# Changing a minibinder one residue at a time against a PIR superfamily protein

The target was a PIR superfamily protein from Polaribacter.

Target sequence: MNNSNNINKSASDTQITEKINLEELDLWISFLNSFSDEYTNLVTKASNSANKEELKNQLLNTFKNNETILNDIVNYKRATHNFIECIDLECDSFYRDTYTKIKKAYRLHFQECNLLNKKVFFRVS

Starting minibinder: MSEKEIREEDLEKGREFKKSPELKRLARLLLITPMDEEQKEKIIKSIAEENGIELSDEDLRFLVKLFRLAFQGDEEVSEQARKVIASILRD

Here is the predicted structure of the unmutated complex.
């Protein structure tokens, strides 16, 4: 049992198989900036809806979350620029785990934005 | 003229979009707008009209193609299309 376990531990190192996709982060930033830039127009559009108070409140809460996630992603990108000096599994696992948490938060937020924007655009139904 | 892949002429059109503040803003608005596959053309036209953005037939076909490909299930073509969107919107 002595030699193959060491090889398997090295082969199971997710640093090699998990790639932080910087271009996908740029698309996430583009989405978050786009929502931020159009927030006021979305609120104005929601004011023409029968459910205007509920939609405005949802837009405000979603906007606050948008700004938090945007800040988290920008900070993560800056930190990964320094990631080159990570030389052990604990450092690599920290950045991979942080990426996973940010990705989960972004995906939930993206889903919420889609649902909310459908309500704002579908005034008839 | 393939509607199923990103071609060099699509990359050129993306560079043209990046240079136009109005077309760049339209792409931004489309990114945040949920669009069913069957309604993409109508929604893109409607958003452009609501925002006073003049949209040629060629630009409309480009946007329909780009956003259809970006969010379909084929990851290779979808990744290429998403890269074009990000390139247009990147400062």
């Amino acid at each position: 049992m002595n030699n193959s376990n060491n090889i398997n531990k090295s082969a199971s190192d997710t640093q090699i198989t998990e790639k932080i996709n910087l271009e996908e982060l740029d698309l996430w930033i583009s989405f978050l900036n786009s929502f931020s830039d159009e927030y006021t127009n979305l609120v104005t559009k929601a004011s023409n809806s029968a459910n205007k108070e509920e939609l405005k409140n949802q837009l405000l809460n979603t906007f606050k979350n948008n700004e938090t996630i945007l800040n988290d992603i920008v900070n993560y990108k800056r930190a990964t620029h320094n990631f080159i000096e990570c030389i052990d599994l604990e450092c690599d696992s920290f950045y991979r785990d942080t990426y996973t948490k940010i990705k989960k938060a972004y995906r939930l937020h993206f889903q919420e934005c889609n649902l909310l924007n459908k309500k704002v655009f579908f005034r008839v139904s | 003229m393939s509607e199923k892949e990103i071609r060099e002429e699509d990359l050129e059109k993306g560079r043209e979009f990046k240079k136009s503040p109005e077309l760049k803003r339209l792409a931004r608005l489309l990114l945040i707008t949920p669009m069913d596959e069957e309604q993409k053309e109508k929604i893109i036209k409607s958003i452009a009209e609501e925002n006073g953005i003049e949209l040629s037939d060629e630009d409309l076909r480009f946007l329909v193609k780009l956003f259809r490909l970006a969010f379909q299930g084929d990851e290779e073509v979808s990744e290429q299309a998403r890269k074009v969107i990000a390139s247009i919107l990147r400062d």

All the structures and outcomes described here were predicted by a model, and none was checked in the lab.

## 1. K83R

The first change put arginine in place of Lys83, in the binder's fifth helix. The lysine lay against the target's Glu23 and formed a salt bridge with it.

The variant came out behind the starting design in the prediction, so the start remained the incumbent, the design to beat. Arg83 kept the salt bridge but not the close packing. Salt bridges from binder Glu50 to target Lys45 and from binder Arg90 to target Asp26 also disappeared, suggesting that keeping the charge was not enough to keep the fit.

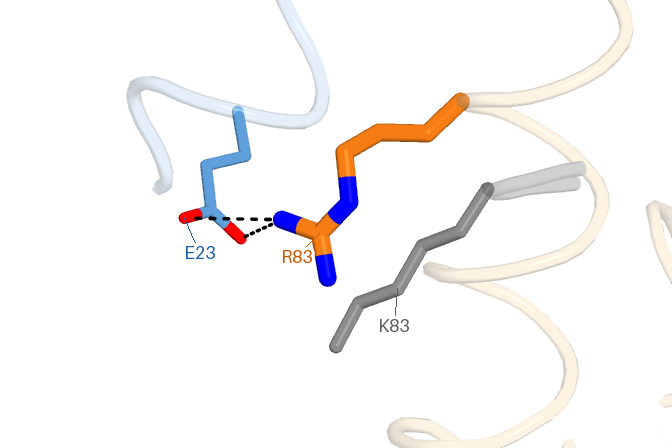
K83R beside target Glu23, with the old side chain in gray, the new one in orange and the target in blue. In every panel, a dashed line is a polar contact in that particular model; some don't hold up in repeat predictions, and the text doesn't count them.

## 2. M35F

Met35, in the loop after the binder's second helix, became phenylalanine. It had made no consistent contact with the target.

By the model, this variant was far less likely to bind, and it was dropped. It could not be placed reliably on the target, so contacts offered no explanation. Possibly a rigid ring disturbed a loop that had accommodated flexible methionine.

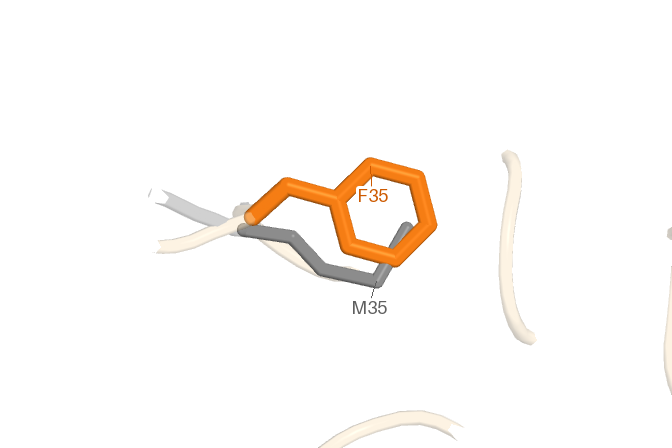
M35F, with the variant laid onto the incumbent's pose and no target residue near enough to draw.

## 3. L89Q

Near the end of the binder's fifth helix, Leu89 rested against the target's Ser30. This variant replaced it with glutamine.

The result was expected to be a much weaker binder and was set aside. The model found no convincing arrangement for the complex. Glutamine is close to leucine in size but polar, so the loss of hydrophobic character was a plausible cause.

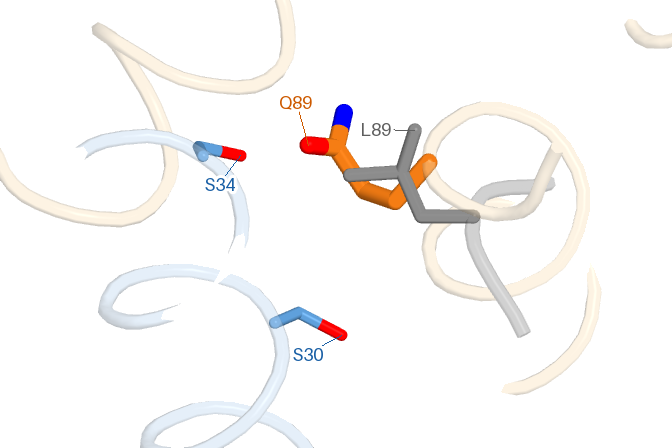
L89Q with target Ser30 and Ser34.

## 4. A86V

One turn earlier in the same helix, the binder's Ala86 touched the target's Leu27. It was changed to valine.

This variant came out far ahead in the prediction and became the incumbent. Val86 kept the contact with Leu27 and also reached the target's Asp26. Its extra methyl groups probably filled space that alanine had left open, fitting the binder more closely to the target helix.

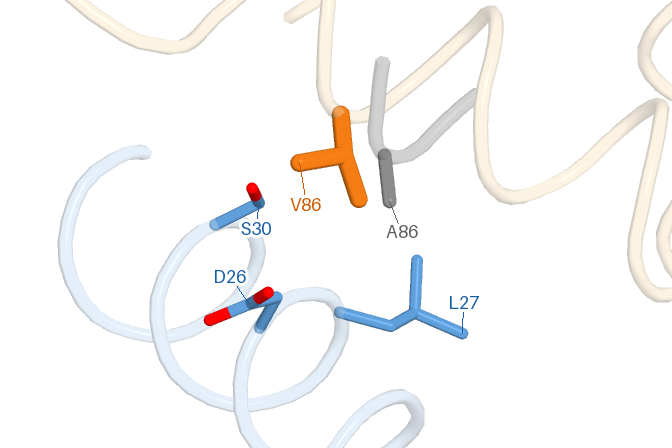
A86V with target Asp26, Leu27 and Ser30.

## 5. V86K

The binder's new Val86, seated against target Asp26 and Leu27, was next exchanged for lysine.

Binding became far less likely, by the model, and valine stayed. No dependable pose emerged. A lysine near Asp26 might have looked like a ready salt bridge, but the position also faced hydrophobic Leu27. Alongside the results for alanine and valine, this suggested a snug site suited to a compact nonpolar group.

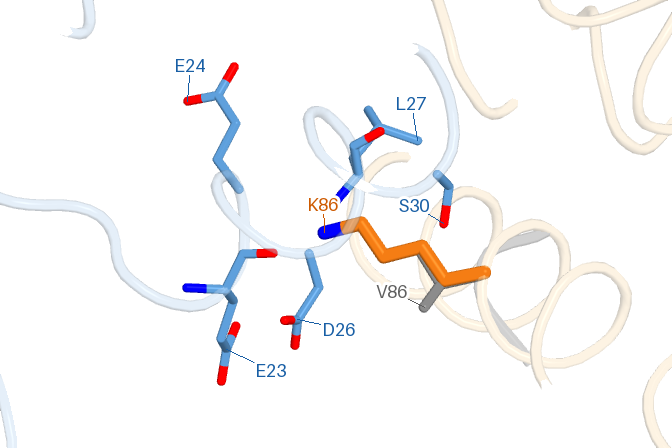
V86K, laid onto the incumbent's pose, with target Glu23, Glu24, Asp26, Leu27 and Ser30.

## 6. I32V

Ile32, in the binder's second helix, was shortened to valine. The isoleucine nestled among the target's Phe31, Ser34, Phe35 and Glu38, while its backbone made a hydrogen bond to target Asn117.

The prediction put this variant far behind, and the incumbent stood. The model could no longer settle on a binding position. Valine is just one carbon smaller, so the likely lesson was that this partly aromatic pocket needed the full reach of isoleucine.

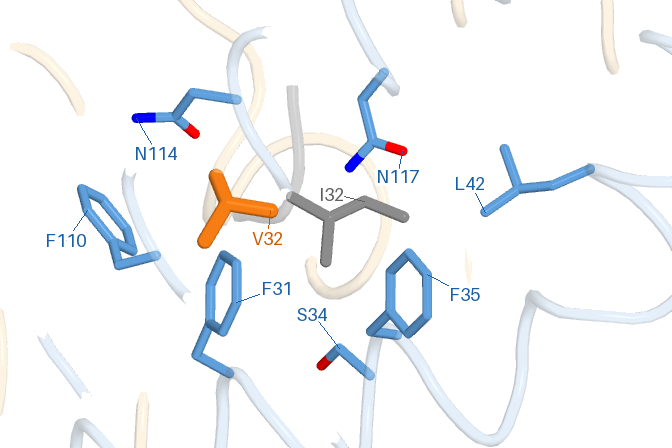
I32V, laid onto the incumbent's pose, among target residues including Phe31, Ser34, Phe35 and Asn117.

## 7. P34M

Methionine replaced Pro34, a binder loop residue that leaned on the target's Asn114 and Lys118.

The variant was about as likely to bind as the incumbent, by the model, and was not adopted. Met34 only grazed Asn114. However, binder Met35 now met target Phe110, and binder Glu37 formed a salt bridge with Lys118, while binder Arg90 came near the similarly charged target Lys77. The gains and losses may have roughly cancelled.

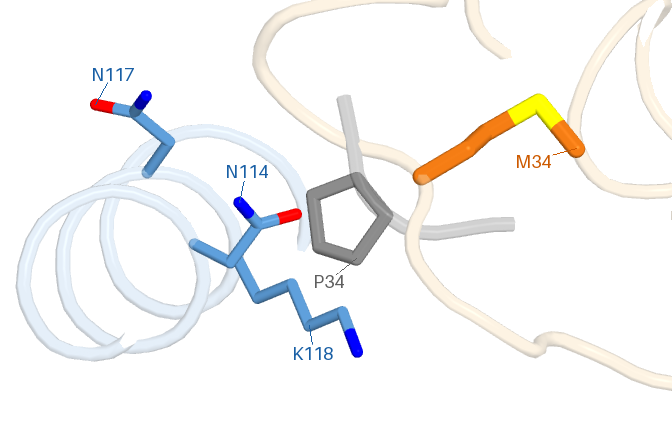
P34M with target Asn114, Asn117 and Lys118.

## 8. L29M

In the binder's second helix, Leu29 lay alongside the target's Glu38. This change made it methionine.

A weaker binder was expected, so leucine was retained. Met29 still touched Glu38, but the neighboring binder residue Arg28 lost its packing against that glutamate. The more flexible methionine perhaps supported this patch less well than branched leucine.

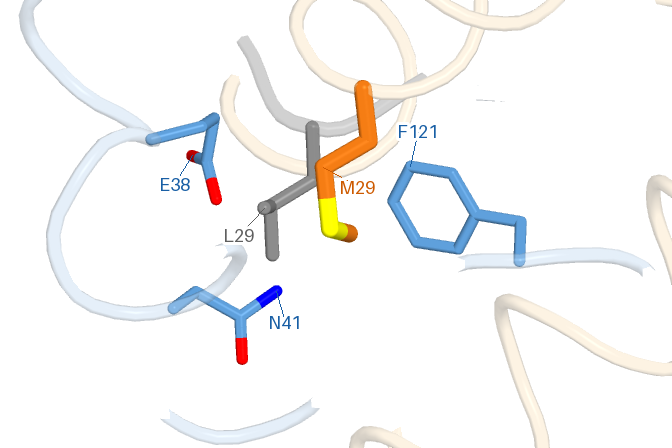
L29M with target Glu38, Asn41 and Phe121.

## 9. T33L

Thr33, in the loop just past the binder's second helix, sat against the target's Phe121 and Phe122. It became leucine.

The variant came out ahead in the prediction and took over as incumbent, carrying both A86V and T33L. Leu33 packed against target Asn117 and Phe121, no longer against Phe122. A larger, wholly nonpolar side chain probably suited the ring of Phe121 better than threonine with its hydroxyl.

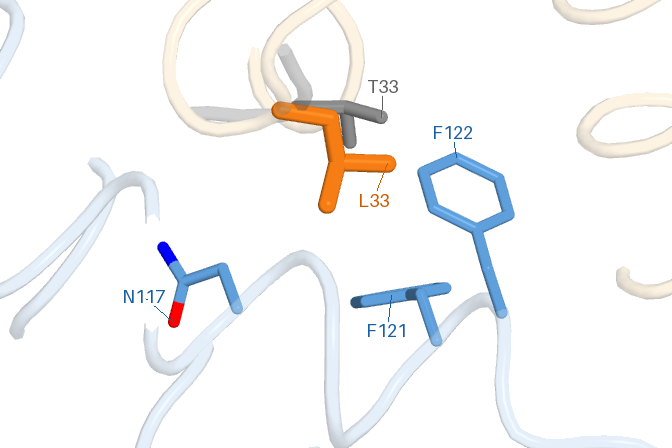
T33L with target Asn117, Phe121 and Phe122.

## 10. L29K

In the new incumbent, binder Leu29 touched both Glu38 and Phe121 of the target. Here it was changed to lysine.

This was expected to be a far weaker binder and was discarded. Lys29 did form a salt bridge with Glu38, but it lost Phe121 and the binder shifted. Despite some new packing nearby, binder Arg25 lost its own bridge to Glu38, and binder Arg28 stopped packing against target Asp37 and Glu38. As with methionine, replacing leucine seemed to unsettle the contacts around Glu38.

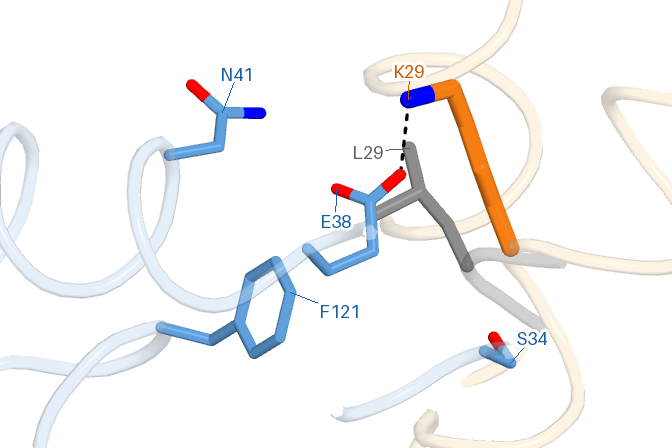
L29K with target Ser34, Glu38, Asn41 and Phe121.

## 11. L31P

Proline took the place of Leu31, which extended from the binder's second helix to the target's Ser30 and Phe31.

The variant fell far behind in the prediction and was not kept. The binder adopted a different pose, with Pro31 against target Phe31 and Phe110. Proline lacks the backbone NH that helical hydrogen bonding needs, so it may have distorted the helix right beside the binder's Ile32.

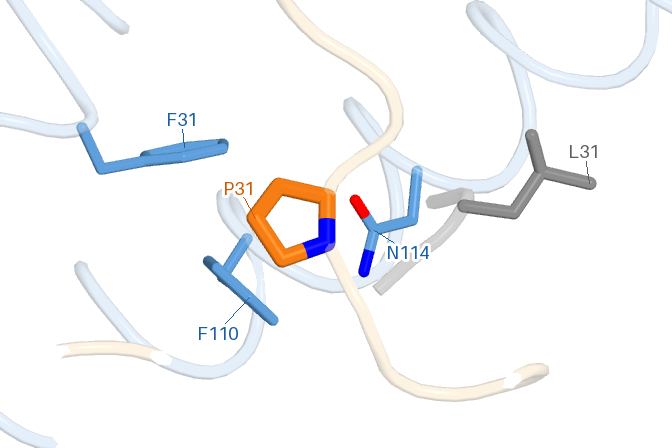
L31P with target Phe31 and Phe110, the incumbent laid onto the variant's pose.

## 12. L60A

Leu60, in the binder's fourth helix, had no lasting contact with the target. It was trimmed to alanine.

The two designs came out about level in the prediction, leaving the incumbent in place. Ala60 also stayed off the target, although binder Ile47 picked up a contact with target Phe121. The modelled fold apparently tolerated the smaller side chain.

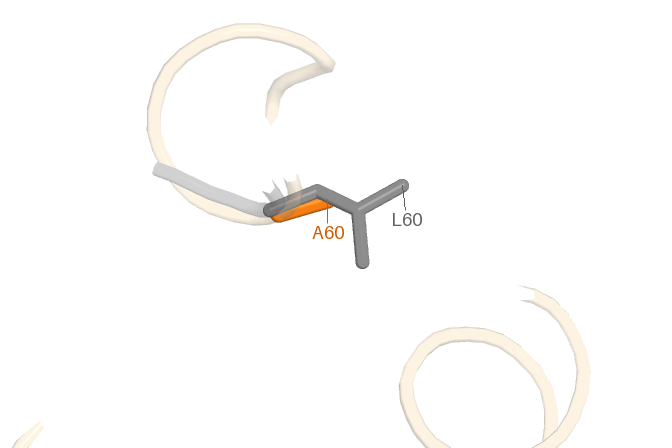
L60A, with no target residue close enough to be shown.

## 13. E79Q

Glu79, in the binder's fifth helix, sat close to the target's Glu23, another negative charge. The change turned it into neutral glutamine.

By the model, the likelihood of binding hardly moved, and the incumbent held. Gln79 brushed Glu23 and binder Lys83 gained packing there, but binder Ile43 lost its contact with target Phe122. Either the repulsion had been mild, or relieving it was offset by the loss elsewhere.

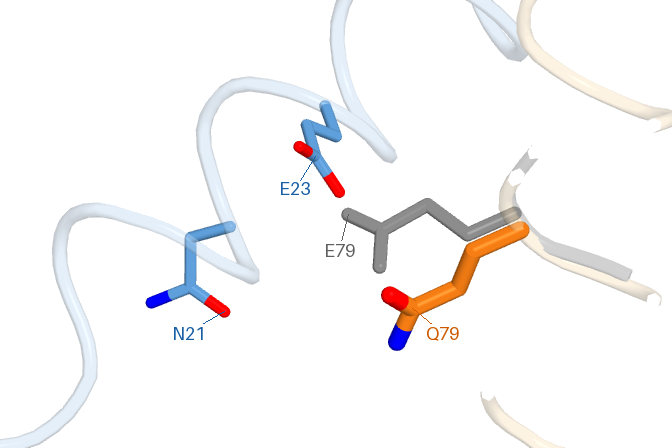
E79Q with target Asn21 and Glu23.

## 14. K45E

This variant reversed the charge of the binder's own Lys45, a third-helix residue with no regular partner on the target.

It was expected to be about as strong a binder as the incumbent and was not carried forward. Glu45 found no partner either, while binder Ile47 gained contact with target Phe121. The charge probably lay too far from the interface to matter much.

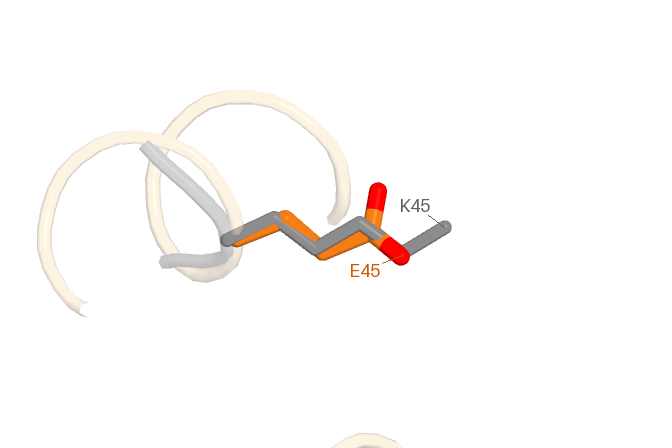
K45E on the binder, with no target residue within drawing range.

## 15. E75Q

Glutamine replaced Glu75, a residue of the binder's fifth helix that only just reached the target's Asn21.

The prediction showed little difference, so the incumbent remained. Gln75 made no persistent contact with the target, which suggested that the glancing touch on Asn21 had contributed little.

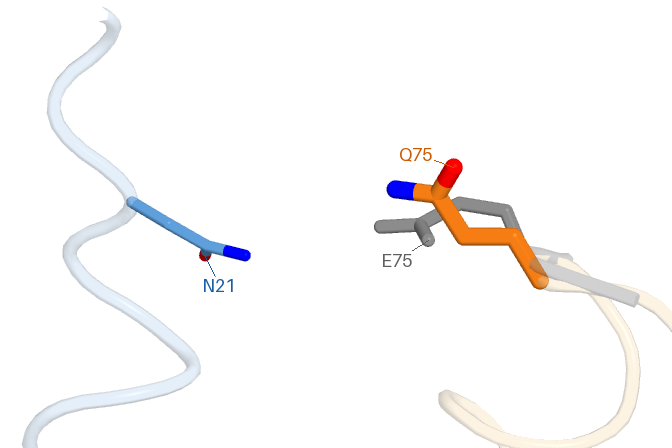
E75Q with target Asn21.

## 16. L89Q

The change from variant 3 returned, now in a binder carrying Val86 and Leu33. In this setting, binder Leu89 made only light contact with the target's Ser30 and Ser34.

Once more the variant was much less likely to bind, by the model, and leucine stayed. Gln89 skimmed the same serines, and binder Lys83 gained packing against target Glu23, so the contacts did not explain the drop. The leucine may have helped hold the binder's own helices together, which would fit both results.

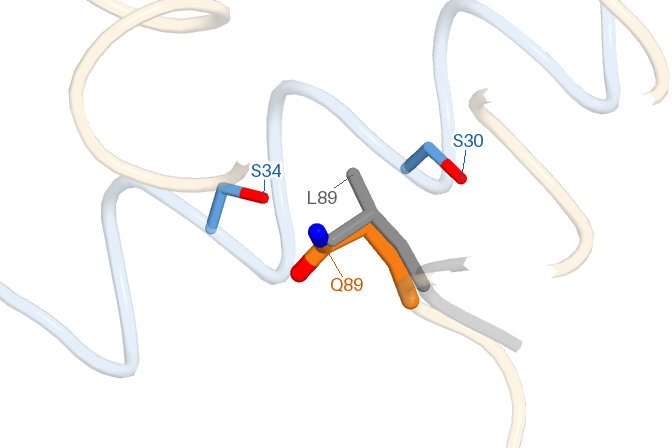
L89Q in the later background, with target Ser30 and Ser34.

## 17. L31Y

Binder Leu31, in contact with the target's Ser30 and Phe31, was enlarged to tyrosine.

The prediction placed this variant far behind the incumbent. Tyr31 kept those contacts and added a hydrogen bond to the backbone of target Leu27. But binder Ile32 lost target Phe35, and binder Val86 lost target Asp26. Where proline had probably distorted the helix, the bulky ring seemed to wedge neighboring contacts apart.

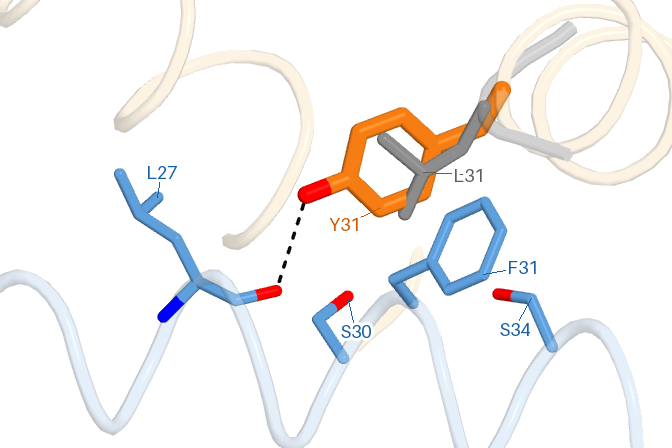
L31Y with target Leu27, Ser30, Phe31 and Ser34.

## The best design

The best design was variant 9, which combined T33L and A86V. It came out far ahead of the start in the prediction, and its interface was modelled with confidence.

Final sequence: MSEKEIREEDLEKGREFKKSPELKRLARLLLILPMDEEQKEKIIKSIAEENGIELSDEDLRFLVKLFRLAFQGDEEVSEQARKVIVSILRD

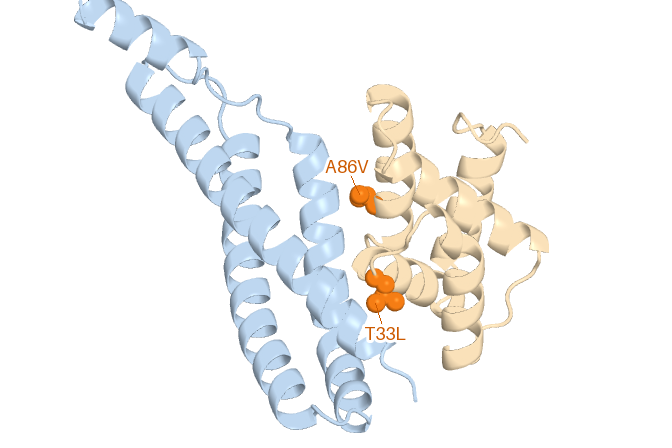
The final complex, with the target in pale blue, the binder in pale orange, and the side chains from T33L and A86V as orange spheres.

## What this target wants from a binder

The predictions favored closely fitted nonpolar side chains on the binder's second helix and the loop after it. Position 32 called for isoleucine, reaching toward target Phe31 and Phe35. Leucine was preferred at 29, beside target Glu38 and Phe121; at 31, against target Ser30 and Phe31; and at 33, against target Asn117 and Phe121. On the fifth helix, the model favored valine at 86, over target Asp26 and Leu27, and leucine at 89 despite its light contact.

Salt bridges bordered this core in the modelled complex. Binder Arg25 and Arg28 paired with target Glu38, and Arg28 also with target Asp37. Binder Glu50 paired with target Lys45, and binder Lys83, preferred over arginine, with target Glu23. Changes at binder positions 34, 45, 60, 75 and 79 made little predicted difference.

The predictions argued against lysine at 29 or 86, even with an acidic target residue nearby, and against methionine at 29, proline or tyrosine at 31, valine at 32, phenylalanine at 35 and glutamine at 89. Where a new salt bridge or hydrogen bond came at the expense of packing in the core, the model favored keeping the packing.